The target is a molybdopterin-binding protein from Chryseobacterium.

Target sequence: MITTADLGKLPKHTLDSIQITNHLKEYKSTIKNIKGVLLKDVLSKISFKEKSPKVLSEYYIVFKAEDGYKVIFSWNEIFNTSVGDNVLVIPQVEGRLKDGFSTLSPTDFVTGRRYVKMLKTIELKKVE

Starting nanobody, numbered straight along the chain: QVQLVESGGGLVQPGGSLRLSCAASGFTFDFLTVGWFRQDPGKEREFVAALSTVFGSTAYADSVKGRFTISRDNAKNTLYLQMNNPKPEDTAVYYCARSDVISFDYKSLDDYYWGQGTQVTVSS

Predicted structure:
Amino acid sequence: MITTADLGKLPKHTLDSIQITNHLKEYKSTIKNIKGVLLKDVLSKISFKEKSPKVLSEYYIVFKAEDGYKVIFSWNEIFNTSVGDNVLVIPQVEGRLKDGFSTLSPTDFVTGRRYVKMLKTIELKKVE
Amino acid sequence: QVQLVESGGGLVQPGGSLRLSCAASGFTFDFLTVGWFRQDPGKEREFVAALSTVFGSTAYADSVKGRFTISRDNAKNTLYLQMNNPKPEDTAVYYCARSDVISFDYKSLDDYYWGQGTQVTVSS
Repeated sequence: MITTADLGKLPKHTLDSIQITNHLKEYKSTIKNIKGVLLKDVLSKISFKEKSPKVLSEYYIVFKAEDGYKVIFSWNEIFNTSVGDNVLVIPQVEGRLKDGFSTLSPTDFVTGRRYVKMLKTIELKKVE
Repeated sequence: QVQLVESGGGLVQPGGSLRLSCAASGFTFDFLTVGWFRQDPGKEREFVAALSTVFGSTAYADSVKGRFTISRDNAKNTLYLQMNNPKPEDTAVYYCARSDVISFDYKSLDDYYWGQGTQVTVSS
């Protein structure tokens, strides 16, 4: 089980606030005083036996919530674009007393689509 | 083709010790969550121990805390379960489990690759 203390071993990243919007760009909520770690830094702790950039370009990362909601990022999106400088894993959800982890992708044009609450797993998969 | 092969099971006396091993092959990335589960005939598998390979954190079922230790040897690509002071209720088939997921709920069985199991019998 991954804990808040485990993530606390990684560099801290902060974001003053983010507006969460739905697929119609309608405002839903504001999350303030965000403190977490970059997904890039979490994945960098993994000992990859595969070193080929060509093979790694066939990989994607699946986020799965406790309720079955799923989103993806490609390997290159995280490690080879500016999106990866901004995707956060957040060890708590402010305001509602929910324990657990969430993910945010603040640079998305519609931020609600890849806002995953109550994160259950992060999985590395290859396209086949 | 991912393969997990458990070994080291057998008969052990209460208060003794036994070390289980799990060798893994056929994967591109190191496994992110590794663990041991056990099963009595006719029952569901139960969690014994887990290790986060990313952070080195360990978790144990309450029934084995202080007696069993999970560990790994990266050079040998091998996961271990050291079983000290085993009790008759520890008798079961022990399964090595490995997963490509970073898990926030290690008790979930859905995301693991499983070995064939090794029998441990604790007798007087």

Everything said here about binding, structures and outcomes alike, comes from computed predictions and not from measurement.

What happens if two acidic residues in the binder's CDR3 loop lose their charge together, aspartate 100 to asparagine and aspartate 111 to asparagine? In the starting design, Asp100 lies lightly against the target's Ile122, Glu123 and Leu124, while Asp111 just reaches the target's Lys64 and Thr121. The double mutant is expected to help, and it becomes the template. Asn100 still brushes Glu123 and Leu124, and Asn111 still brushes Thr121. Elsewhere, the side chains of the binder's Thr33 and Ser52 now hydrogen-bond to the backbone of the target's Met1. One plausible reason is that Asn100 no longer holds a negative charge near Glu123, though the pair was tried only together.

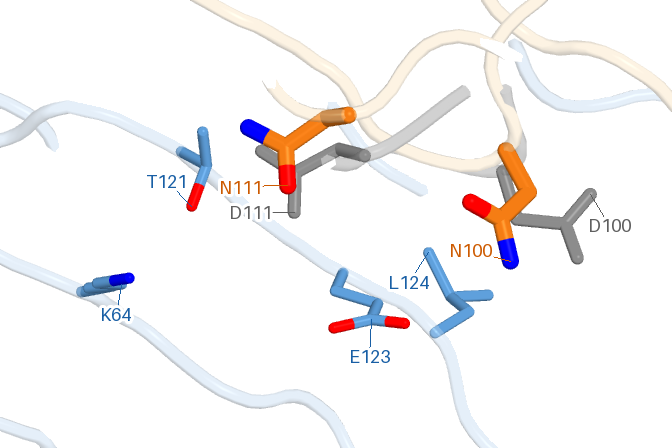
Aspartate 100 to asparagine and aspartate 111 to asparagine near the target's Lys64, Thr121, Glu123 and Leu124, with old side chains gray, new ones orange and the target blue. The close-ups each come from a single predicted structure, whose polar contacts are dashed; the text goes by what most predictions agree on, which may be fewer bonds.

Would a positive charge at 103 serve CDR3 if the charge at 111 also came back? This mutant combines serine 103 to arginine with asparagine 111 to aspartate. In the template, Ser103 pairs backbone to backbone with the target's Ile2, and Asn111 makes only a light contact with Thr121. Together the replacements are expected to hurt, so the template stands. Asp111 does form a salt bridge with the target's Lys64, but Arg103 only grazes Met1, Ile2 and Lys120. The binder's Asp105 also ends up near the target's Glu66, a pairing of like charges that may be part of the cost. Which replacement matters more can't be told from this pair.

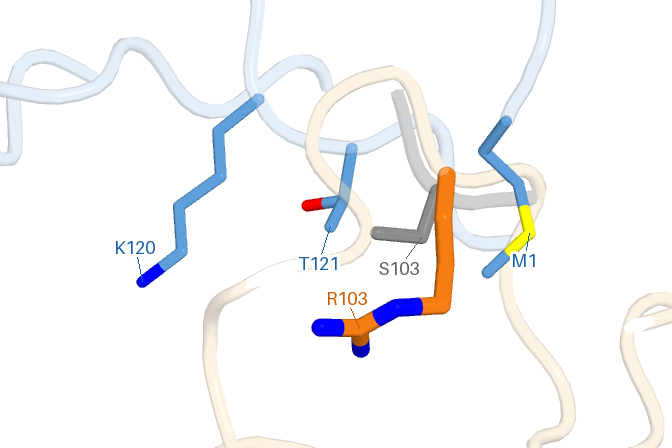
Serine 103 to arginine, shown with the target's Met1, Lys120 and Thr121.

How much can one carbon matter at the edge of the interface? Take leucine 51 to valine, in CDR2, where the template's Leu51 only skims the target's Met1. This mutant is expected to hurt, and the template is unchanged. Val51 skims Met1 just as before, and the binder's CDR1 even gains contacts, including a hydrogen bond from Thr28 to the target's Tyr59. The contacts don't account for the result. The smaller side chain may fill its surroundings less well, but that is only a guess.

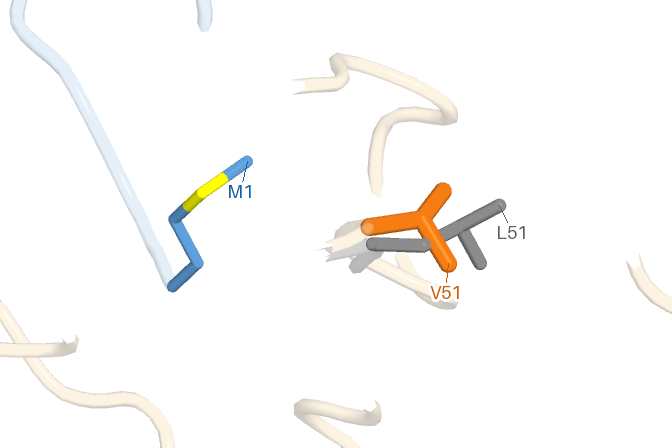
Leucine 51 to valine beside the target's Met1.

What does lysine do in place of an aromatic ring in CDR3? The replacement is phenylalanine 104 to lysine. Phe104 is packed against the target's Ile2, Phe101, Leu119, Lys120 and Ile122, and its backbone pairs with that of Lys120. The mutant is expected to hurt badly; the template keeps its phenylalanine. The prediction no longer settles on a trustworthy placement for the binder, so there are no new contacts to read. The likely reason is simple: a charged, flexible chain is a poor substitute for a ring among mostly greasy neighbors.

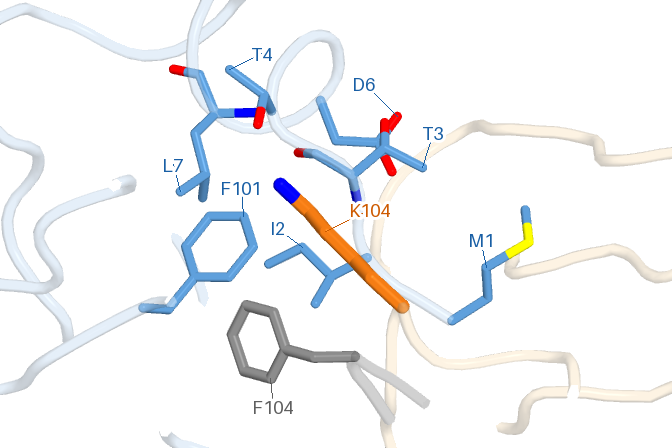
Phenylalanine 104 to lysine, laid onto the earlier pose near the target's Met1, Ile2, Asp6, Leu7 and Phe101.

Can two serines be exchanged at once, one in CDR2 and one in CDR3? Here serine 57 becomes asparagine and serine 103 becomes glycine. Ser57 hydrogen-bonds to the target's Asp6, and Ser103 pairs through its backbone with Ile2. The double mutant is expected to hurt badly, and neither replacement is kept. The whole binder shifts on the target. Asn57 merely grazes Asp6, and Gly103 has only light contact with Met1, Ile2 and Lys120. Asparagine's greater size may disturb the spot where serine fits, but the pair doesn't show how the blame divides.

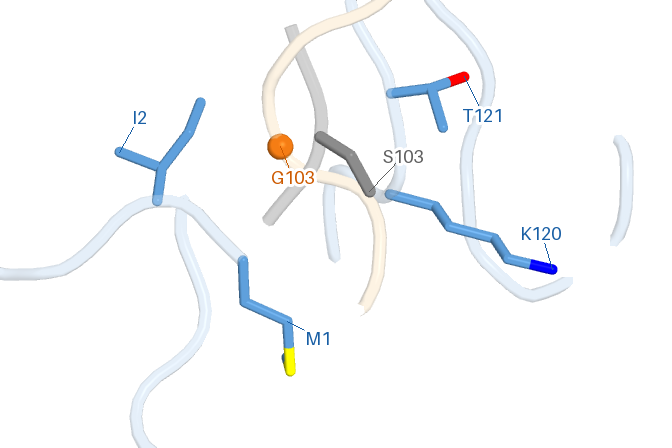
Serine 103 to glycine, one of the two replacements, near the target's Met1, Ile2, Lys120 and Thr121.

If the charge stays and only the length changes, does CDR3 notice? Consider aspartate 105 to glutamate. The template's Asp105 rests against the target's Lys120. This mutant is expected to hurt, so aspartate remains. Glu105 has only slight contact with Lys120 and Met1, while the binder's Phe29 gains packing on the target's Phe48 and Tyr59. Since the charge is the same, the extra length is the likelier problem: the longer acid seems to settle less closely against Lys120.

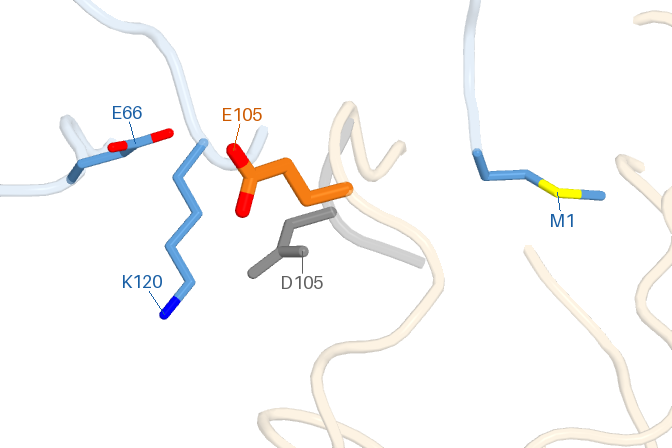
Aspartate 105 to glutamate near the target's Met1, Glu66 and Lys120.

What is the side chain of Ser57 worth by itself? Serine 57 to glycine removes it, and with it the template's means of hydrogen-bonding to the target's Asp6 from this position. The mutant is expected to hurt badly, and serine stays. Gly57 has no steady contact with the target at all. CDR1 picks up some contacts, with Phe27 on Lys49 and Phe29 on Phe48, but they evidently don't make up the difference. The lost hydroxyl group is the natural suspect.

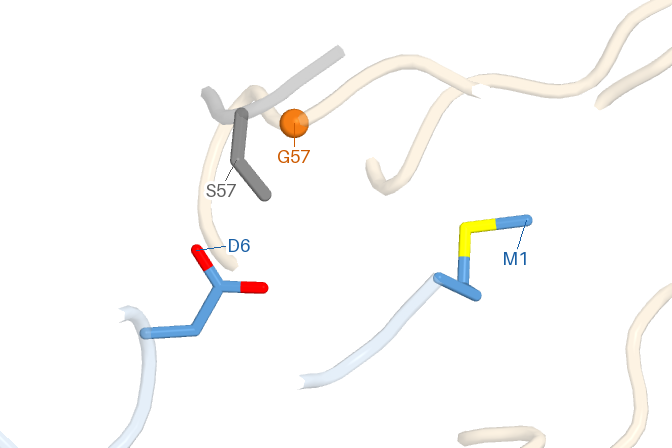
Serine 57 to glycine near the target's Met1 and Asp6.

Then would a positive charge be a better partner for that same aspartate? The replacement is serine 57 to arginine, again starting from a template in which Ser57 hydrogen-bonds to the target's Asp6. It is expected to hurt badly, and the template carries on with serine. Yet Arg57 does what its charge suggests: it forms a salt bridge with Asp6, and its side chain also hydrogen-bonds to the backbone of Met1. Meanwhile, the binder's Thr33 and Ser52 lose their own hydrogen bonds to Met1. Arginine is much larger than serine, and its bulk may cost more than the salt bridge returns.

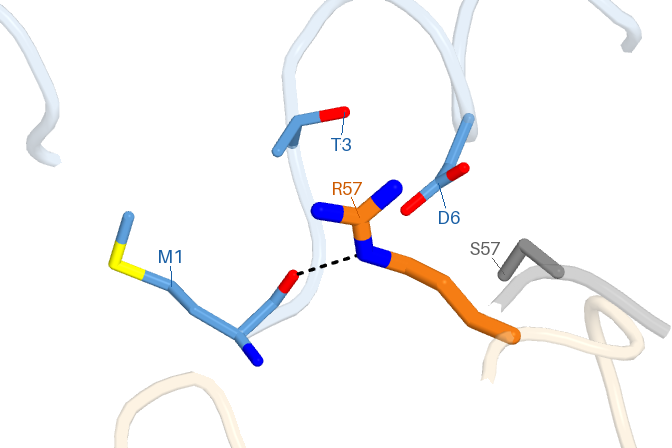
Serine 57 to arginine near the target's Met1, Thr3 and Asp6.

Does a hydroxyl group improve an aromatic ring in CDR2? Phenylalanine 55 to tyrosine adds just that. In the template, Phe55 packs on the target's Ile2, Asp6 and Leu10. The mutant is expected to hurt, and phenylalanine is retained. Tyr55 keeps Ile2 and Asp6, trades Leu10 for Lys45, and gains a side-chain hydrogen bond to the backbone of Val42. The new bond may not repay the greasy contact given up with Leu10.

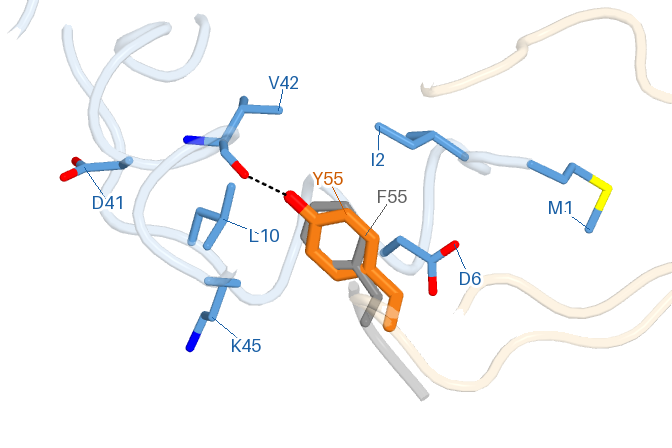
Phenylalanine 55 to tyrosine near the target's Ile2, Asp6, Leu10, Val42 and Lys45.

Over in CDR1, is a ring needed at 29, or will any greasy side chain do? The template's Phe29 has only a light contact with the target's Lys49, and the replacement is phenylalanine 29 to leucine. This mutant is expected to hurt, so the ring stays. That is surprising on contacts alone, because Leu29 packs on Phe48 and Leu124, and the binder's Phe27 and Asp30 gain packing too. Leucine lacks an aromatic face, which may matter here, but the contacts don't prove it.

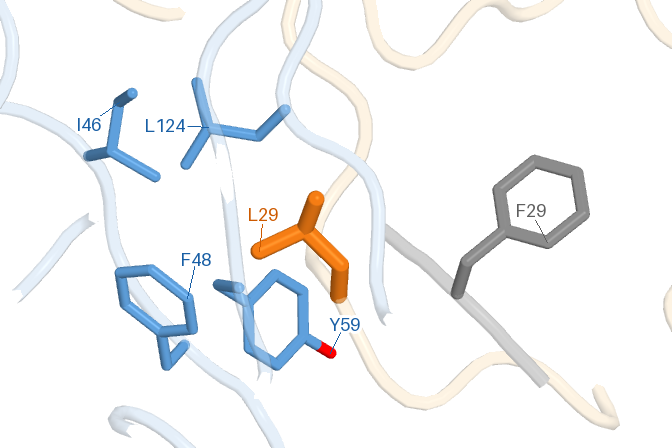
Phenylalanine 29 to leucine near the target's Ile46, Phe48, Tyr59 and Leu124.

What if a CDR3 side chain already packed on the target is trimmed? Valine 101 to alanine does this to a residue lying against the target's Thr121 and Glu123. The mutant is expected to help and becomes the new template, carrying Ala101 along with Asn100 and Asn111. Ala101 still packs on both target residues. In CDR1, Thr28 now hydrogen-bonds to Tyr59, and Phe29 packs on Phe48 and Tyr59. The hydrogen bonds from Thr33 and Ser52 to Met1 disappear, so they can't be essential to a good prediction. Perhaps the smaller residue lets the binder settle more closely at CDR1.

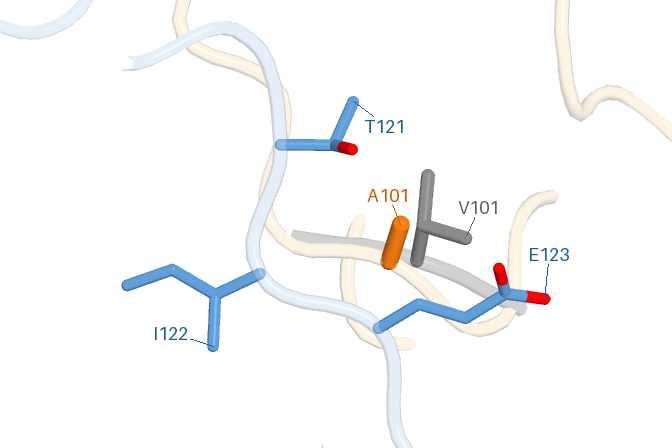
Valine 101 to alanine near the target's Thr121, Ile122 and Glu123.

Could position 100 do more with a different polar side chain? Asparagine 100 to threonine is the replacement; in the template, Asn100 pairs backbone to backbone with the target's Leu124. The mutant is expected to hurt, and asparagine stays. Thr100 keeps that pairing and adds a hydrogen bond to Glu123. However, CDR1 loses the hydrogen bond from Thr28 to Tyr59 and the packing of Phe29 on Phe48. Those losses may outweigh the local gain.

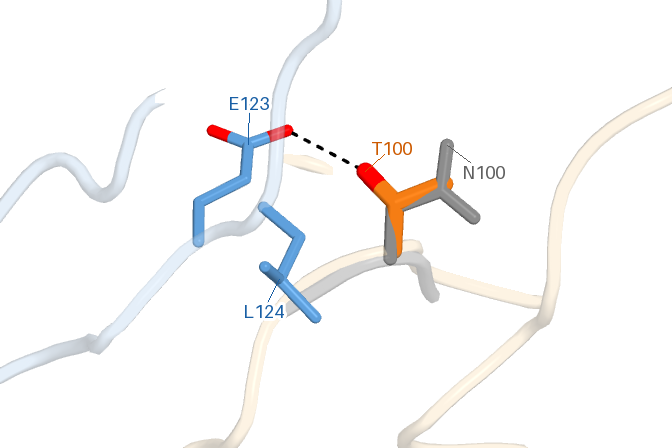
Asparagine 100 to threonine near the target's Glu123 and Leu124.

Since rings serve elsewhere in this binder, what would one do at 32? In CDR1, the template's Leu32 packs on the target's Ile46, and the mutant changes leucine 32 to phenylalanine. It is expected to hurt badly, leaving the template as it was. Phe32 still packs on Ile46 and even adds Leu124, while the binder's Lys76 loses a hydrogen bond to the target's Ser47. More contact isn't a better fit: the larger ring probably crowds a place that suits leucine.

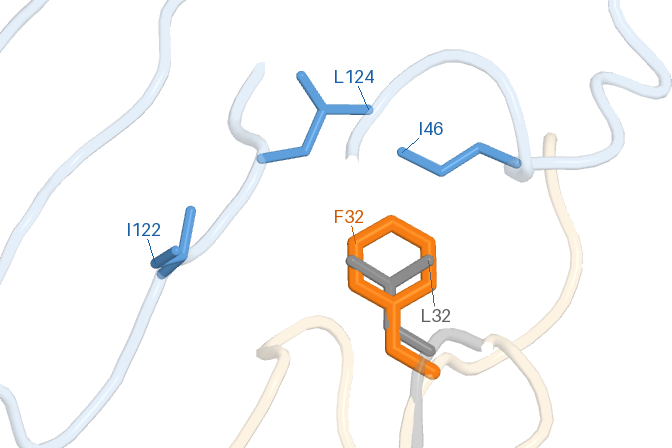
Leucine 32 to phenylalanine near the target's Ile46, Ile122 and Leu124.

What follows from making CDR1 greasier and CDR3 more charged in one step? The mutant pairs aspartate 30 to valine with alanine 101 to arginine. Asp30 packs on the target's Ser47 and pairs with its backbone; Ala101 packs on Thr121 and Glu123. The combination is expected to hurt badly, and both replacements are dropped. Val30 moves to Phe48 and loses the pairing with Ser47. Arg101 gains a salt bridge with Glu123 but also lies close to Lys64, which has the same charge. Arginine's bulk and that repulsion may both count, though the effects of the two replacements remain tangled.

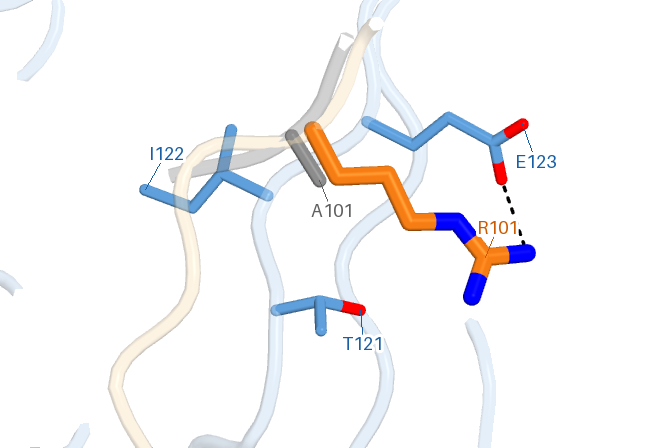
Alanine 101 to arginine, one of the two replacements, near the target's Thr121, Ile122 and Glu123.

And if CDR1 loses its ring while position 101 goes back to valine? This mutant joins phenylalanine 29 to valine with alanine 101 to valine. By now Phe29 packs on the target's Ile46, Phe48, Tyr59 and Leu124, and Ala101 on Thr121 and Glu123. The pair is expected to hurt badly, so the template keeps both of its residues. Val29 holds only Phe48 and Tyr59, while Val101 touches the same two residues as alanine did. A smaller side chain without a ring covers less of this greasy patch, a likely part of the loss, but the return of valine at 101 may contribute too.

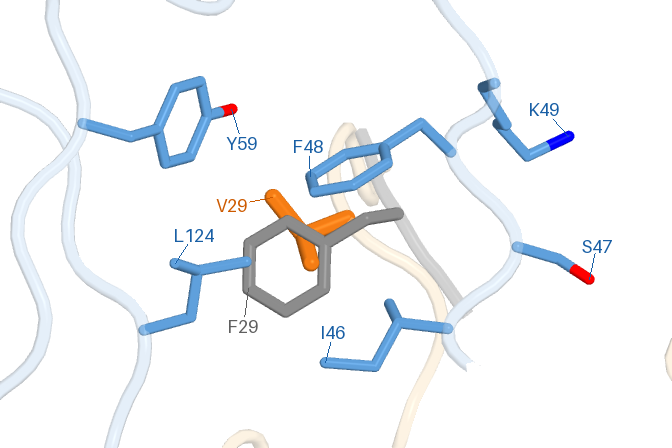
Phenylalanine 29 to valine, one of the two replacements, near the target's Ile46, Phe48, Tyr59 and Leu124.

What does lysine bring to position 103, with asparagine left in place at 111? The change is serine 103 to lysine, at a point where the template's serine lightly touches the target's Ile2, Lys120 and Thr121. This mutant is expected to help, and lysine joins the template. Lys103 itself touches the same three residues, no more firmly. The gains are nearby: Phe104 pairs backbone to backbone with Ile2, Asp105 packs on Met1, and Asn111 hydrogen-bonds to Glu123. Attraction to the target is not an obvious explanation, with Lys120 so close, and the contacts leave the cause open.

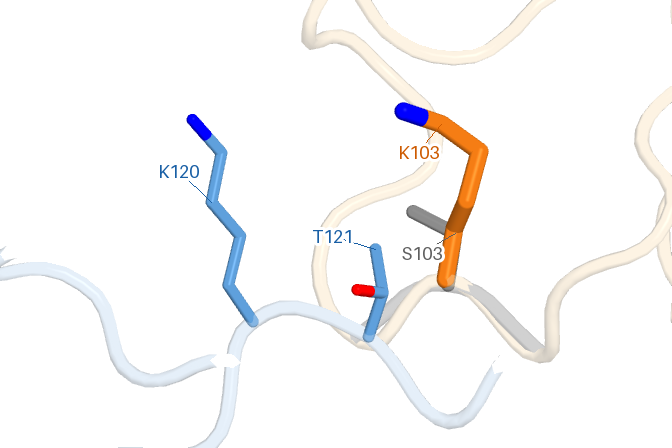
Serine 103 to lysine near the target's Lys120 and Thr121.

The best design overall is this last template, with asparagine 100, alanine 101, lysine 103 and asparagine 111. It is predicted to be far better than the starting nanobody.

Final design: QVQLVESGGGLVQPGGSLRLSCAASGFTFDFLTVGWFRQDPGKEREFVAALSTVFGSTAYADSVKGRFTISRDNAKNTLYLQMNNPKPEDTAVYYCARSNAIKFDYKSLDNYYWGQGTQVTVSS

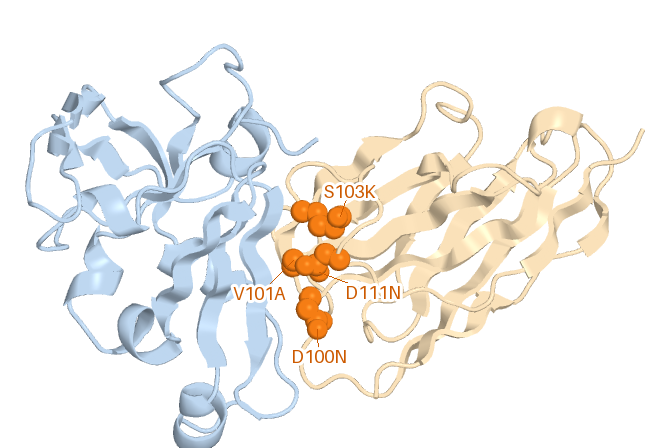
The whole final complex, with the target pale blue, the binder pale orange, and the side chains that differ from the start shown as orange spheres.

What does this target want from a binder? The predictions favor a greasy core with a few small, well-placed polar groups around it. In CDR3, Phe104 sits among the target's Ile2, Phe101, Leu119 and Ile122, and lysine there is predicted to be very costly. In CDR2, Phe55 does better than tyrosine against Ile2, Asp6, Leu7 and Leu10. In CDR1, Phe29 covers Ile46, Phe48, Tyr59 and Leu124; leucine is predicted to be worse, and valine fared badly in a pair. Leucine suits position 32, where a larger ring is disfavored.

Position 57 wants serine, small and able to hydrogen-bond to the target's Asp6. Glycine and arginine are each predicted to hurt badly, as is asparagine in combination. Position 105 favors aspartate over the longer glutamate.

Along the strand from Thr121 to Leu124, the predictions favor alanine at 101 over valine, and asparagine at 100 over threonine. Asparagine at both 100 and 111 beats the original pair of aspartates, though their shares are unknown. Lysine is favored at 103; arginine was tried there only alongside aspartate 111, so it isn't ruled out.

What to avoid is charge in the greasy core, extra bulk at 32 and 57, and trust in any single new contact. Several mutants gain a salt bridge or hydrogen bond and are still predicted to be worse, so the fit of the whole interface deserves more weight than one added bond.